Client: The target is peptide methionine sulfoxide reductase MsrB: MTYRVNKTDEQWRAELSPEQYAVLRQAGTERAWTGELLDEHRAGLYTCAACGAELFRSGTKFDSHCGWPSFYESVRPEAVELIEDTSHGMVRTEVRCANCGSHLGHVFPDGFGTPTGDRYCMNSLSLSFAPEEPAS

The starting minibinder is: NKMLDELEKKFLKYVKKAKKTEDFKESNLYHAIAQEYARYMNIYKAVPPSERKEIYEKGNKVVDKALEKFDKQ

The predicted pose of the binder on its target:
């Protein structure tokens, strides 16, 4: 078993909405500018919608103007798994949750002007958001 | 800037195609194409002016091949 969280397809289908399953388990992409987290700007933590693992902090989120939530860095290098994706005759880098193997999106080395030079282009359907309590 | 405007038009075209398409495979292709145009727009803006035509042509070539591959399935 490669991941800490392993479930059958039947278990995933029972726990996830059909839209979440298509993205997280079948590597679908949510439609641009439709994701709930695109315009999320509060301080907090983004976790895997499938397994709850910590993935991105709000402080690394930036506006890429590409229609999907974008981050320049995961919480830790080992939080994500990076896999070469040659589907459609293109060469992209798929990002998976390292804890459960769910598809999150793709990372591009085109984040010019960010601290890392990376643009993690993530699906809102792959993430949950836990807001930090506001400081007074 | 005519080439950057064309990349943006193509990006938005494939975003729109993906929204209209109910077929899972077609939708995934159109989203992948939109993401590639977004990538090439970012690269285009970051390279020296002397390299911009090459970046523009590369982006179109990658997408043309993806469309040809899909049509052969």
């Amino acid at each position: 078993m490669t991941y800490r969280v392993n479930k059958t397809d039947e278990q995933w289908r029972a726990e996830l909405s059909p839209e979440q399953y298509a993205v997280l388990r079948q590597a679908g992409t949510e439609r641009a500018w439709t994701g709930e987290l695109l315009d999320e700007h509060r301080a907090g933590l983004y976790t895997c919608a499938a397994c709850g693992a910590e993935l991105f902090r709000s402080g690394t989120k930036f506006d890429s103007h590409c229609g999907w939530p974008s981050f320049y860095e995961s919480v830790r290098p080992e939080a994500v798994e990076l896999i070469e994706d040659t589907s459609h005759g293109m060469v992209r880098t798929e990002v998976r949750c390292a804890n459960c193997g769910s598809h999150l999106g793709h990372v591009f080395p085109d984040g010019f002007g960010t601290p890392t030079g990376d643009r993690y282009c993530m699906n809102s359907l792959s993430l949950s958001f836990a807001p930090e309590e506001p400081a007074s | 800037n005519k080439m950057l405007d064309e990349l943006e038009k193509k990006f938005l075209k494939y975003v729109k195609k993906a929204k209209k398409t109910e077929d899972f495979k077609e939708s995934n292709l159109y989203h992948a194409i939109a993401q590639e145009y977004a990538r090439y727009m970012n690269i285009y803006k970051a390279v020296p002016p002397s390299e911009r035509k090459e970046i523009y042509e590369k982006g179109n070539k990658v997408v043309d091949k993806a469309l040809e591959k899909f049509d052969k399935q």

Consultant: Every structure and outcome here is a computational prediction, judged at the binding interface, and none is a measurement.

Client: What does L29A+A32K+I33V do? The binder's Leu29 rests on the target's His88, and its Ala32 and Ile33 on the target's Met90.

Consultant: This variant is predicted to bind much more weakly than the starting design, which remains the parent. It has no reliable pose from which to read contacts. Trimming two hydrophobic side chains and putting lysine in a small residue's place may spoil the fit, but no single mutation can be blamed.

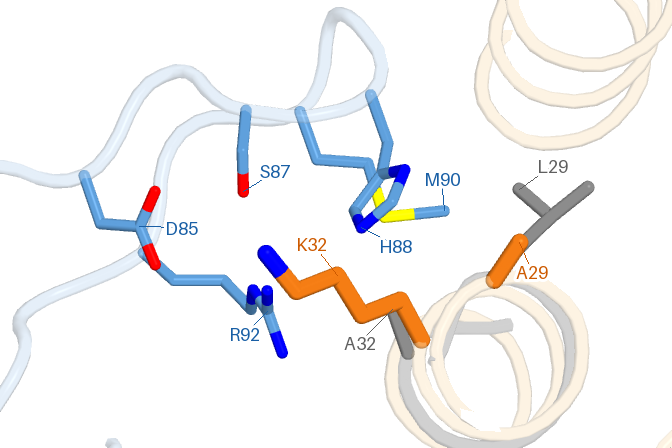
A32K and L29A overlaid on the parent's pose near the target's His88 and Met90, with old side chains gray, new ones orange and target residues blue. In every panel, a dashed line is a polar contact in that particular model; the text counts only contacts that most of the models share.

Client: And Q35I? The binder's Gln35 lies against the target's Trp68 and Phe108 and hydrogen-bonds to its Arg92.

Consultant: Predicted binding is much weaker. Isoleucine still touches both aromatic rings but cannot make the hydrogen bond, which suggests that hydrophobic contact alone is not enough here.

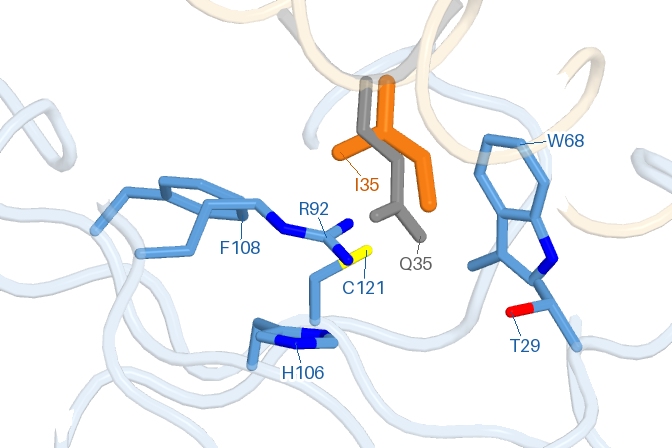
Q35I among the target's Trp68, Arg92 and Phe108.

Client: What about A34G? The binder's Ala34 only grazes the target's Trp68.

Consultant: It is predicted to bind more weakly. Glycine makes no lasting contact, and the binder's His31 loses its hydrogen bond to the backbone of the target's Thr29. That loss may be incidental: glycine tends to destabilize helices and could be loosening the second helix, which carries most of the interface.

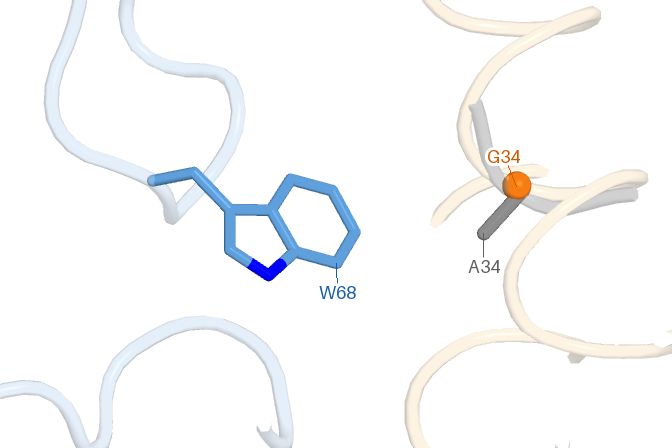
A34G beside the target's Trp68.

Client: How does R39Q+N42Y+A66L fare? The binder's Arg39 contacts the target's Phe108. Its Asn42 hydrogen-bonds to the target's Asp110 and touches Phe112, while its Ala66 skims the target's His88 and Met90.

Consultant: The variant is predicted to bind far more weakly, and its placement is uncertain. Tyrosine may crowd the site that asparagine fits, or leucine may be too bulky, but their effects cannot be separated from each other or from that of R39Q.

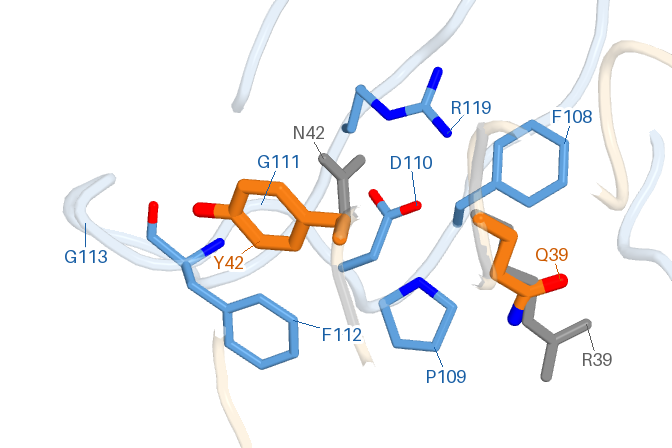
N42Y and R39Q overlaid on the parent's pose near the target's Phe108, Asp110 and Phe112.

Client: What happens with Q35D, replacing the glutamine that touches the target's Trp68, Phe108 and Arg92?

Consultant: This too is predicted to bind much more weakly. Aspartate forms a salt bridge with the target's Arg92 and keeps Phe108, but loses Trp68. The target's Met90 also trades the binder's Ala32 for its Val62 and Ala66. Together with Q35I, this suggests the site needs glutamine's combination of reach and a neutral polar tip.

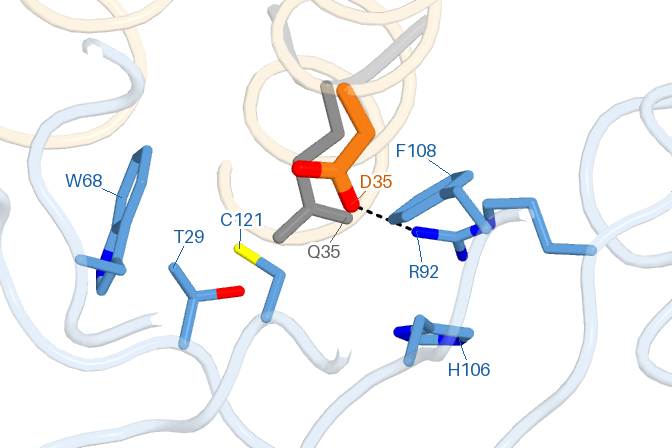
Q35D with the target's Trp68, Arg92 and Phe108.

Client: And A38S, where the binder's alanine sits against the target's Cys66?

Consultant: Predicted binding is about the same, so the parent stays. Serine only brushes the target's Cys66, Asp110 and Arg119. It is probably small enough to fit, but its hydroxyl finds no steady partner.

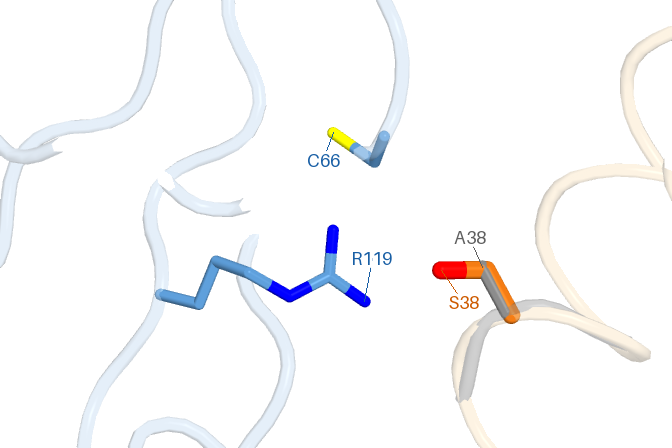
A38S near the target's Cys66 and Arg119.

Client: What does R39S do? The binder's Arg39 leans on the target's Phe108.

Consultant: It is predicted to bind much more tightly and becomes the parent. Serine keeps the Phe108 contact and hydrogen-bonds to the target's Asp110. The binder's Ala66 settles onto the target's Met90, while its His31 loses the hydrogen bond to the target's Thr29. The gain may owe more to removing arginine than to adding serine, since a long, positive side chain could sit poorly near the target's Arg119.

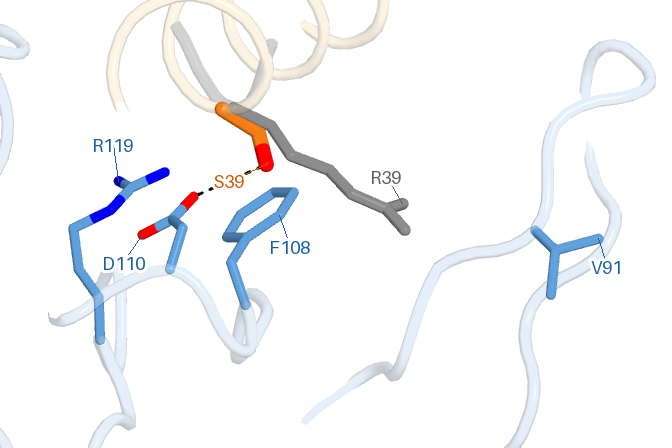
R39S with the target's Phe108, Asp110 and Arg119.

Client: What about E6K+K19D+L29F? The binder's Glu6 has no lasting target contact, its Lys19 lies against the target's Arg31, and its Leu29 against the target's His88.

Consultant: The variant is predicted to bind more tightly, and all three mutations pass into the new parent. Lys6 stays clear of the target, Asp19 forms a salt bridge with the target's Arg31, and Phe29 keeps the His88 contact. The binder's Asn28 gains hydrogen bonds to the backbone of the target's Ala27 and Thr29. The binder's Ala32 also reaches His88, while its His31 leaves Arg31. Replacing like charges with opposite ones could help, as could an aromatic ring against histidine, but neither effect is isolated.

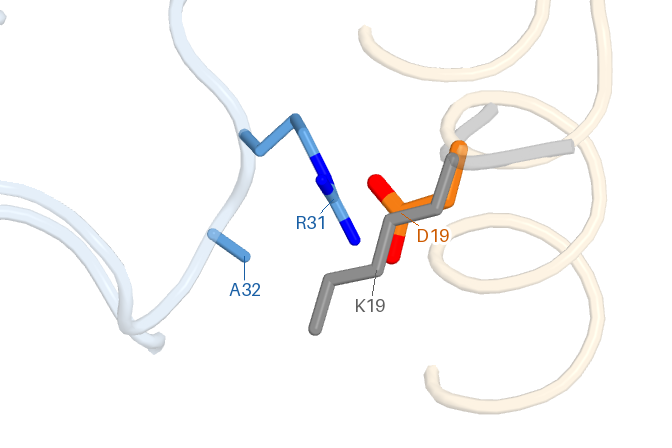
K19D beside the target's Arg31 and Ala32.

Client: How does F11T+I33V+K69E compare? The binder's Phe11 touches the target's Cys66, its Ile33 rests on the target's Met90, and its Lys69 grazes the target's Gly89.

Consultant: It is predicted to bind more weakly than the parent. Thr11 has no steady contact, Val33 hardly reaches Met90, and Glu69 remains marginal. Lost hydrophobic contact at the two shrunken positions is a plausible cause, though the charge reversal may contribute.

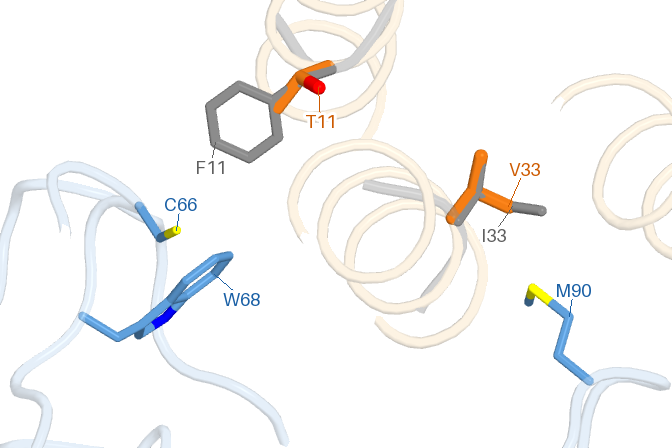
F11T and I33V with the target's Cys66, Trp68 and Met90.

Client: And L12H? In this parent, the binder's Leu12 makes no consistent contact with the target.

Consultant: Predicted binding is essentially unchanged, and the mutation is not kept. Histidine does not engage the target either, which probably explains the tolerance. The binder's Asn28 loses its hydrogen bond to the target's Ala27 at no evident cost.

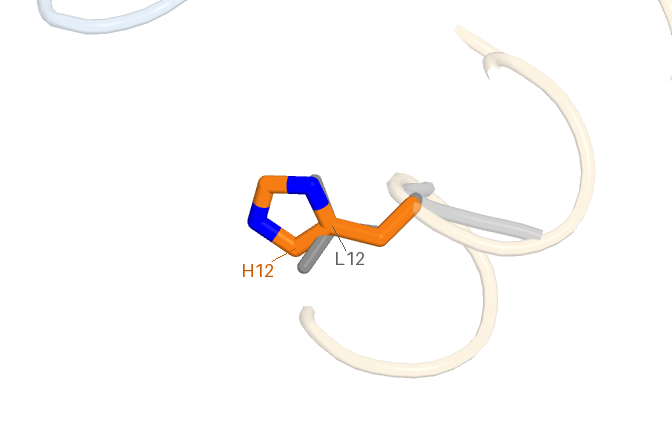
L12H, with no target residue close enough to be drawn.

Client: What does H31L do? The binder's His31 touches the target's Thr29 and Trp68, and in this parent again hydrogen-bonds to the Thr29 backbone.

Consultant: This variant is predicted to bind more tightly and takes over as parent. Leucine keeps both contacts without the hydrogen bond, and the bond from the binder's Asn28 to the target's Ala27 also goes. A nonpolar side chain probably suits the tryptophan surface better, and it costs less to remove from water than histidine does.

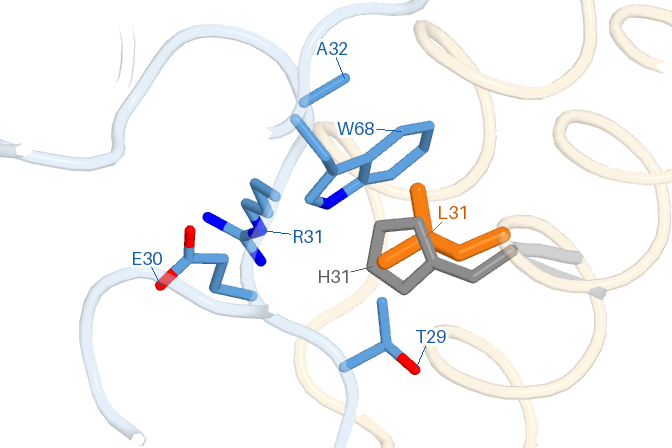
H31L near the target's Thr29 and Trp68.

Client: What about N28P? The binder's Asn28 lies against the target's Gly28 and hydrogen-bonds to the backbone of its Thr29.

Consultant: It is predicted to bind far more weakly. Proline loses both interactions and only brushes the target's His88. The binder's Phe24 also comes away from the target's Gln26 and Gly28. New contacts from the binder's Gln35 to the target's Phe108, and from its Ala66 to the target's Gly89, do not compensate. Proline cannot donate a hydrogen bond and probably distorts this part of the helix.

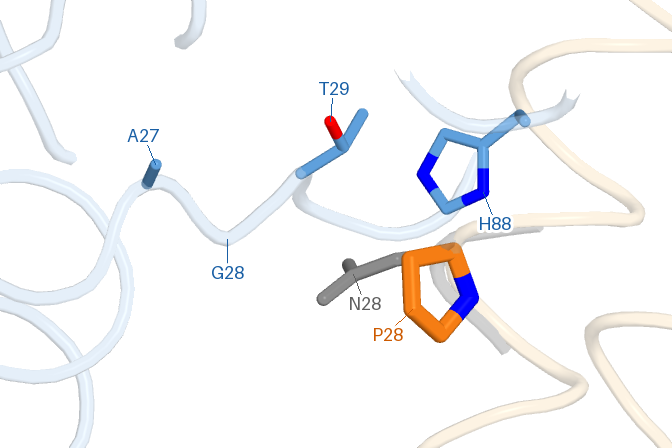
N28P with the target's Gly28, Thr29 and His88.

Client: And L12Y? The binder's Leu12 now rests on the target's Trp33.

Consultant: Predicted binding stays about level, so the parent is retained. Tyrosine makes only glancing contact with Trp33, and the binder's Phe11 and Val15 lose theirs. Along with L12H, this suggests that position 12 is peripheral.

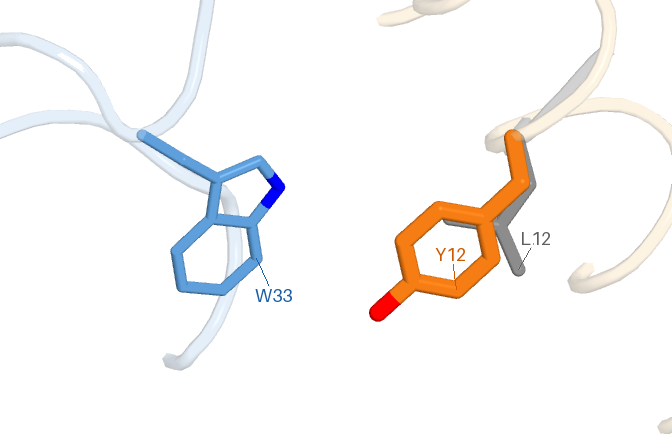
L12Y beside the target's Trp33.

Client: How does S39L fare? The binder's Ser39 touches the target's Phe108 and hydrogen-bonds to its Asp110.

Consultant: It is predicted to bind about as tightly as the parent, which keeps serine. Leucine lies against both target residues, and the binder's Gln35 gains contact with Phe108. The hydrogen bond thus looks dispensable, or replaceable by packing, which supports the idea that arginine was the problem.

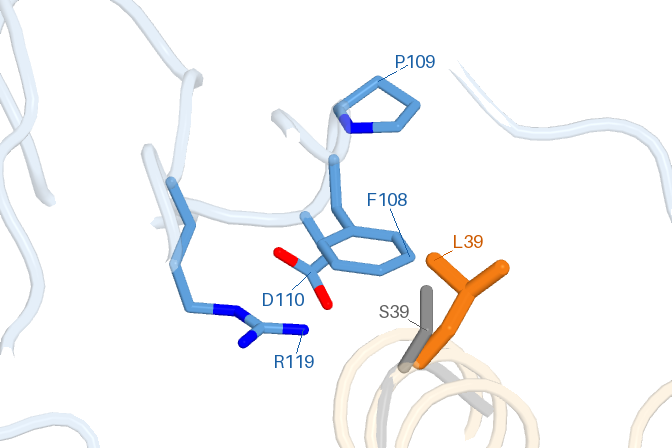
S39L with the target's Phe108, Asp110 and Arg119.

Client: What about D19E? In the current parent, the binder's Asp19 only skims the target's Arg31.

Consultant: There is no clear change in predicted binding, and aspartate stays. Glu19 makes a backbone hydrogen bond with Arg31. Either acid seems acceptable, and since neither holds a salt bridge here, that interaction is probably not a firm anchor.

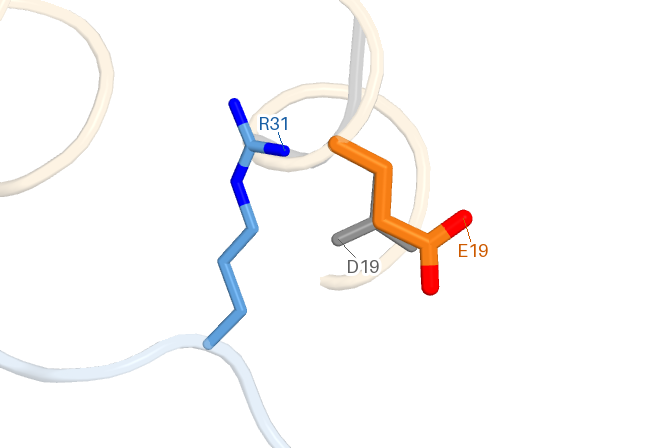
D19E beside the target's Arg31.

Client: And F11Y? The binder's Phe11 sits against the target's Trp33 and Cys66.

Consultant: Predicted binding is much the same, so the mutation is not carried forward. Tyrosine hydrogen-bonds to the target's Trp33 and the backbone of its Cys66, while the binder's Leu12 and Val15 lose contact with Trp33. The polar gains may simply offset the lost packing.

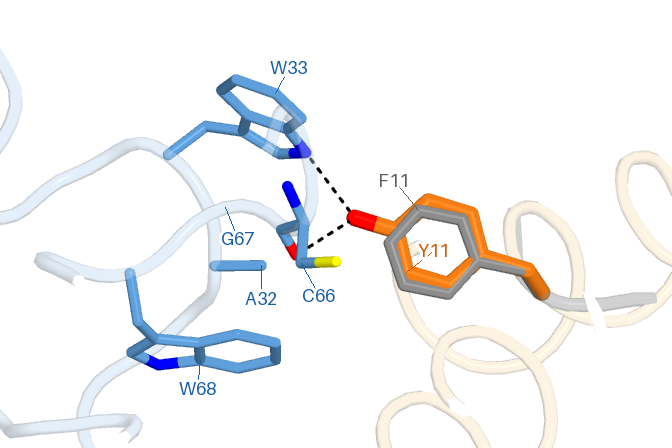
F11Y with the target's Trp33 and Cys66.

Client: Which design comes out best overall?

Consultant: The one carrying E6K+K19D+L29F+H31L+R39S. It is predicted to bind much more tightly than the starting design, with a confidently modelled interface. Its sequence is: NKMLDKLEKKFLKYVKKADKTEDFKESNFYLAIAQEYASYMNIYKAVPPSERKEIYEKGNKVVDKALEKFDKQ

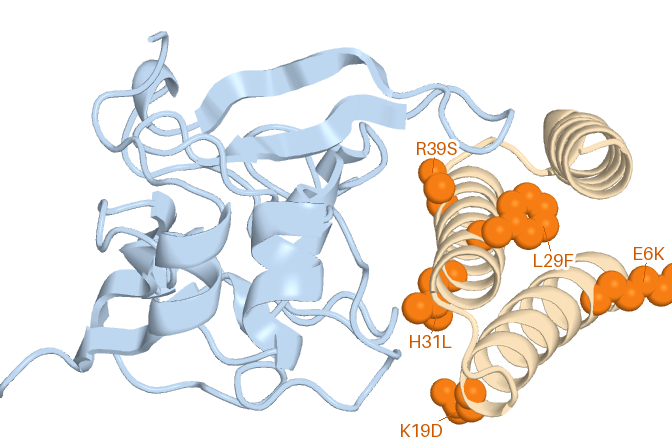
The final complex, with the target pale blue, the binder pale orange and side chains that differ from the start as orange spheres.

Client: So what does this target want from a binder?

Consultant: The predictions favor an interface carried by the binder's second helix. Keep Gln35, which spans the target's Trp68 and Arg92, and Asn28, which bonds to the target's Thr29 backbone. Position 31 prefers hydrophobic leucine to histidine against the target's Trp68. Position 39 does well with an uncharged residue, serine or leucine, beside the target's Phe108 and Asp110, and either alanine or serine fits at 38.

Evidence from combined mutations is less certain. It favors the binder's Phe29, Ala32 and Ile33 over the target's His88 and Met90, the binder's Asn42 at the target's Asp110, and an acid at 19 near the target's Arg31. On the first helix, either phenylalanine or tyrosine serves at 11, while position 12 is tolerant.

The predictions argue against arginine at 39, isoleucine or aspartate at 35, proline at 28 and glycine at 34. They also caution against choosing a mutation just for a new hydrogen bond or salt bridge, since several of those bring no predicted gain.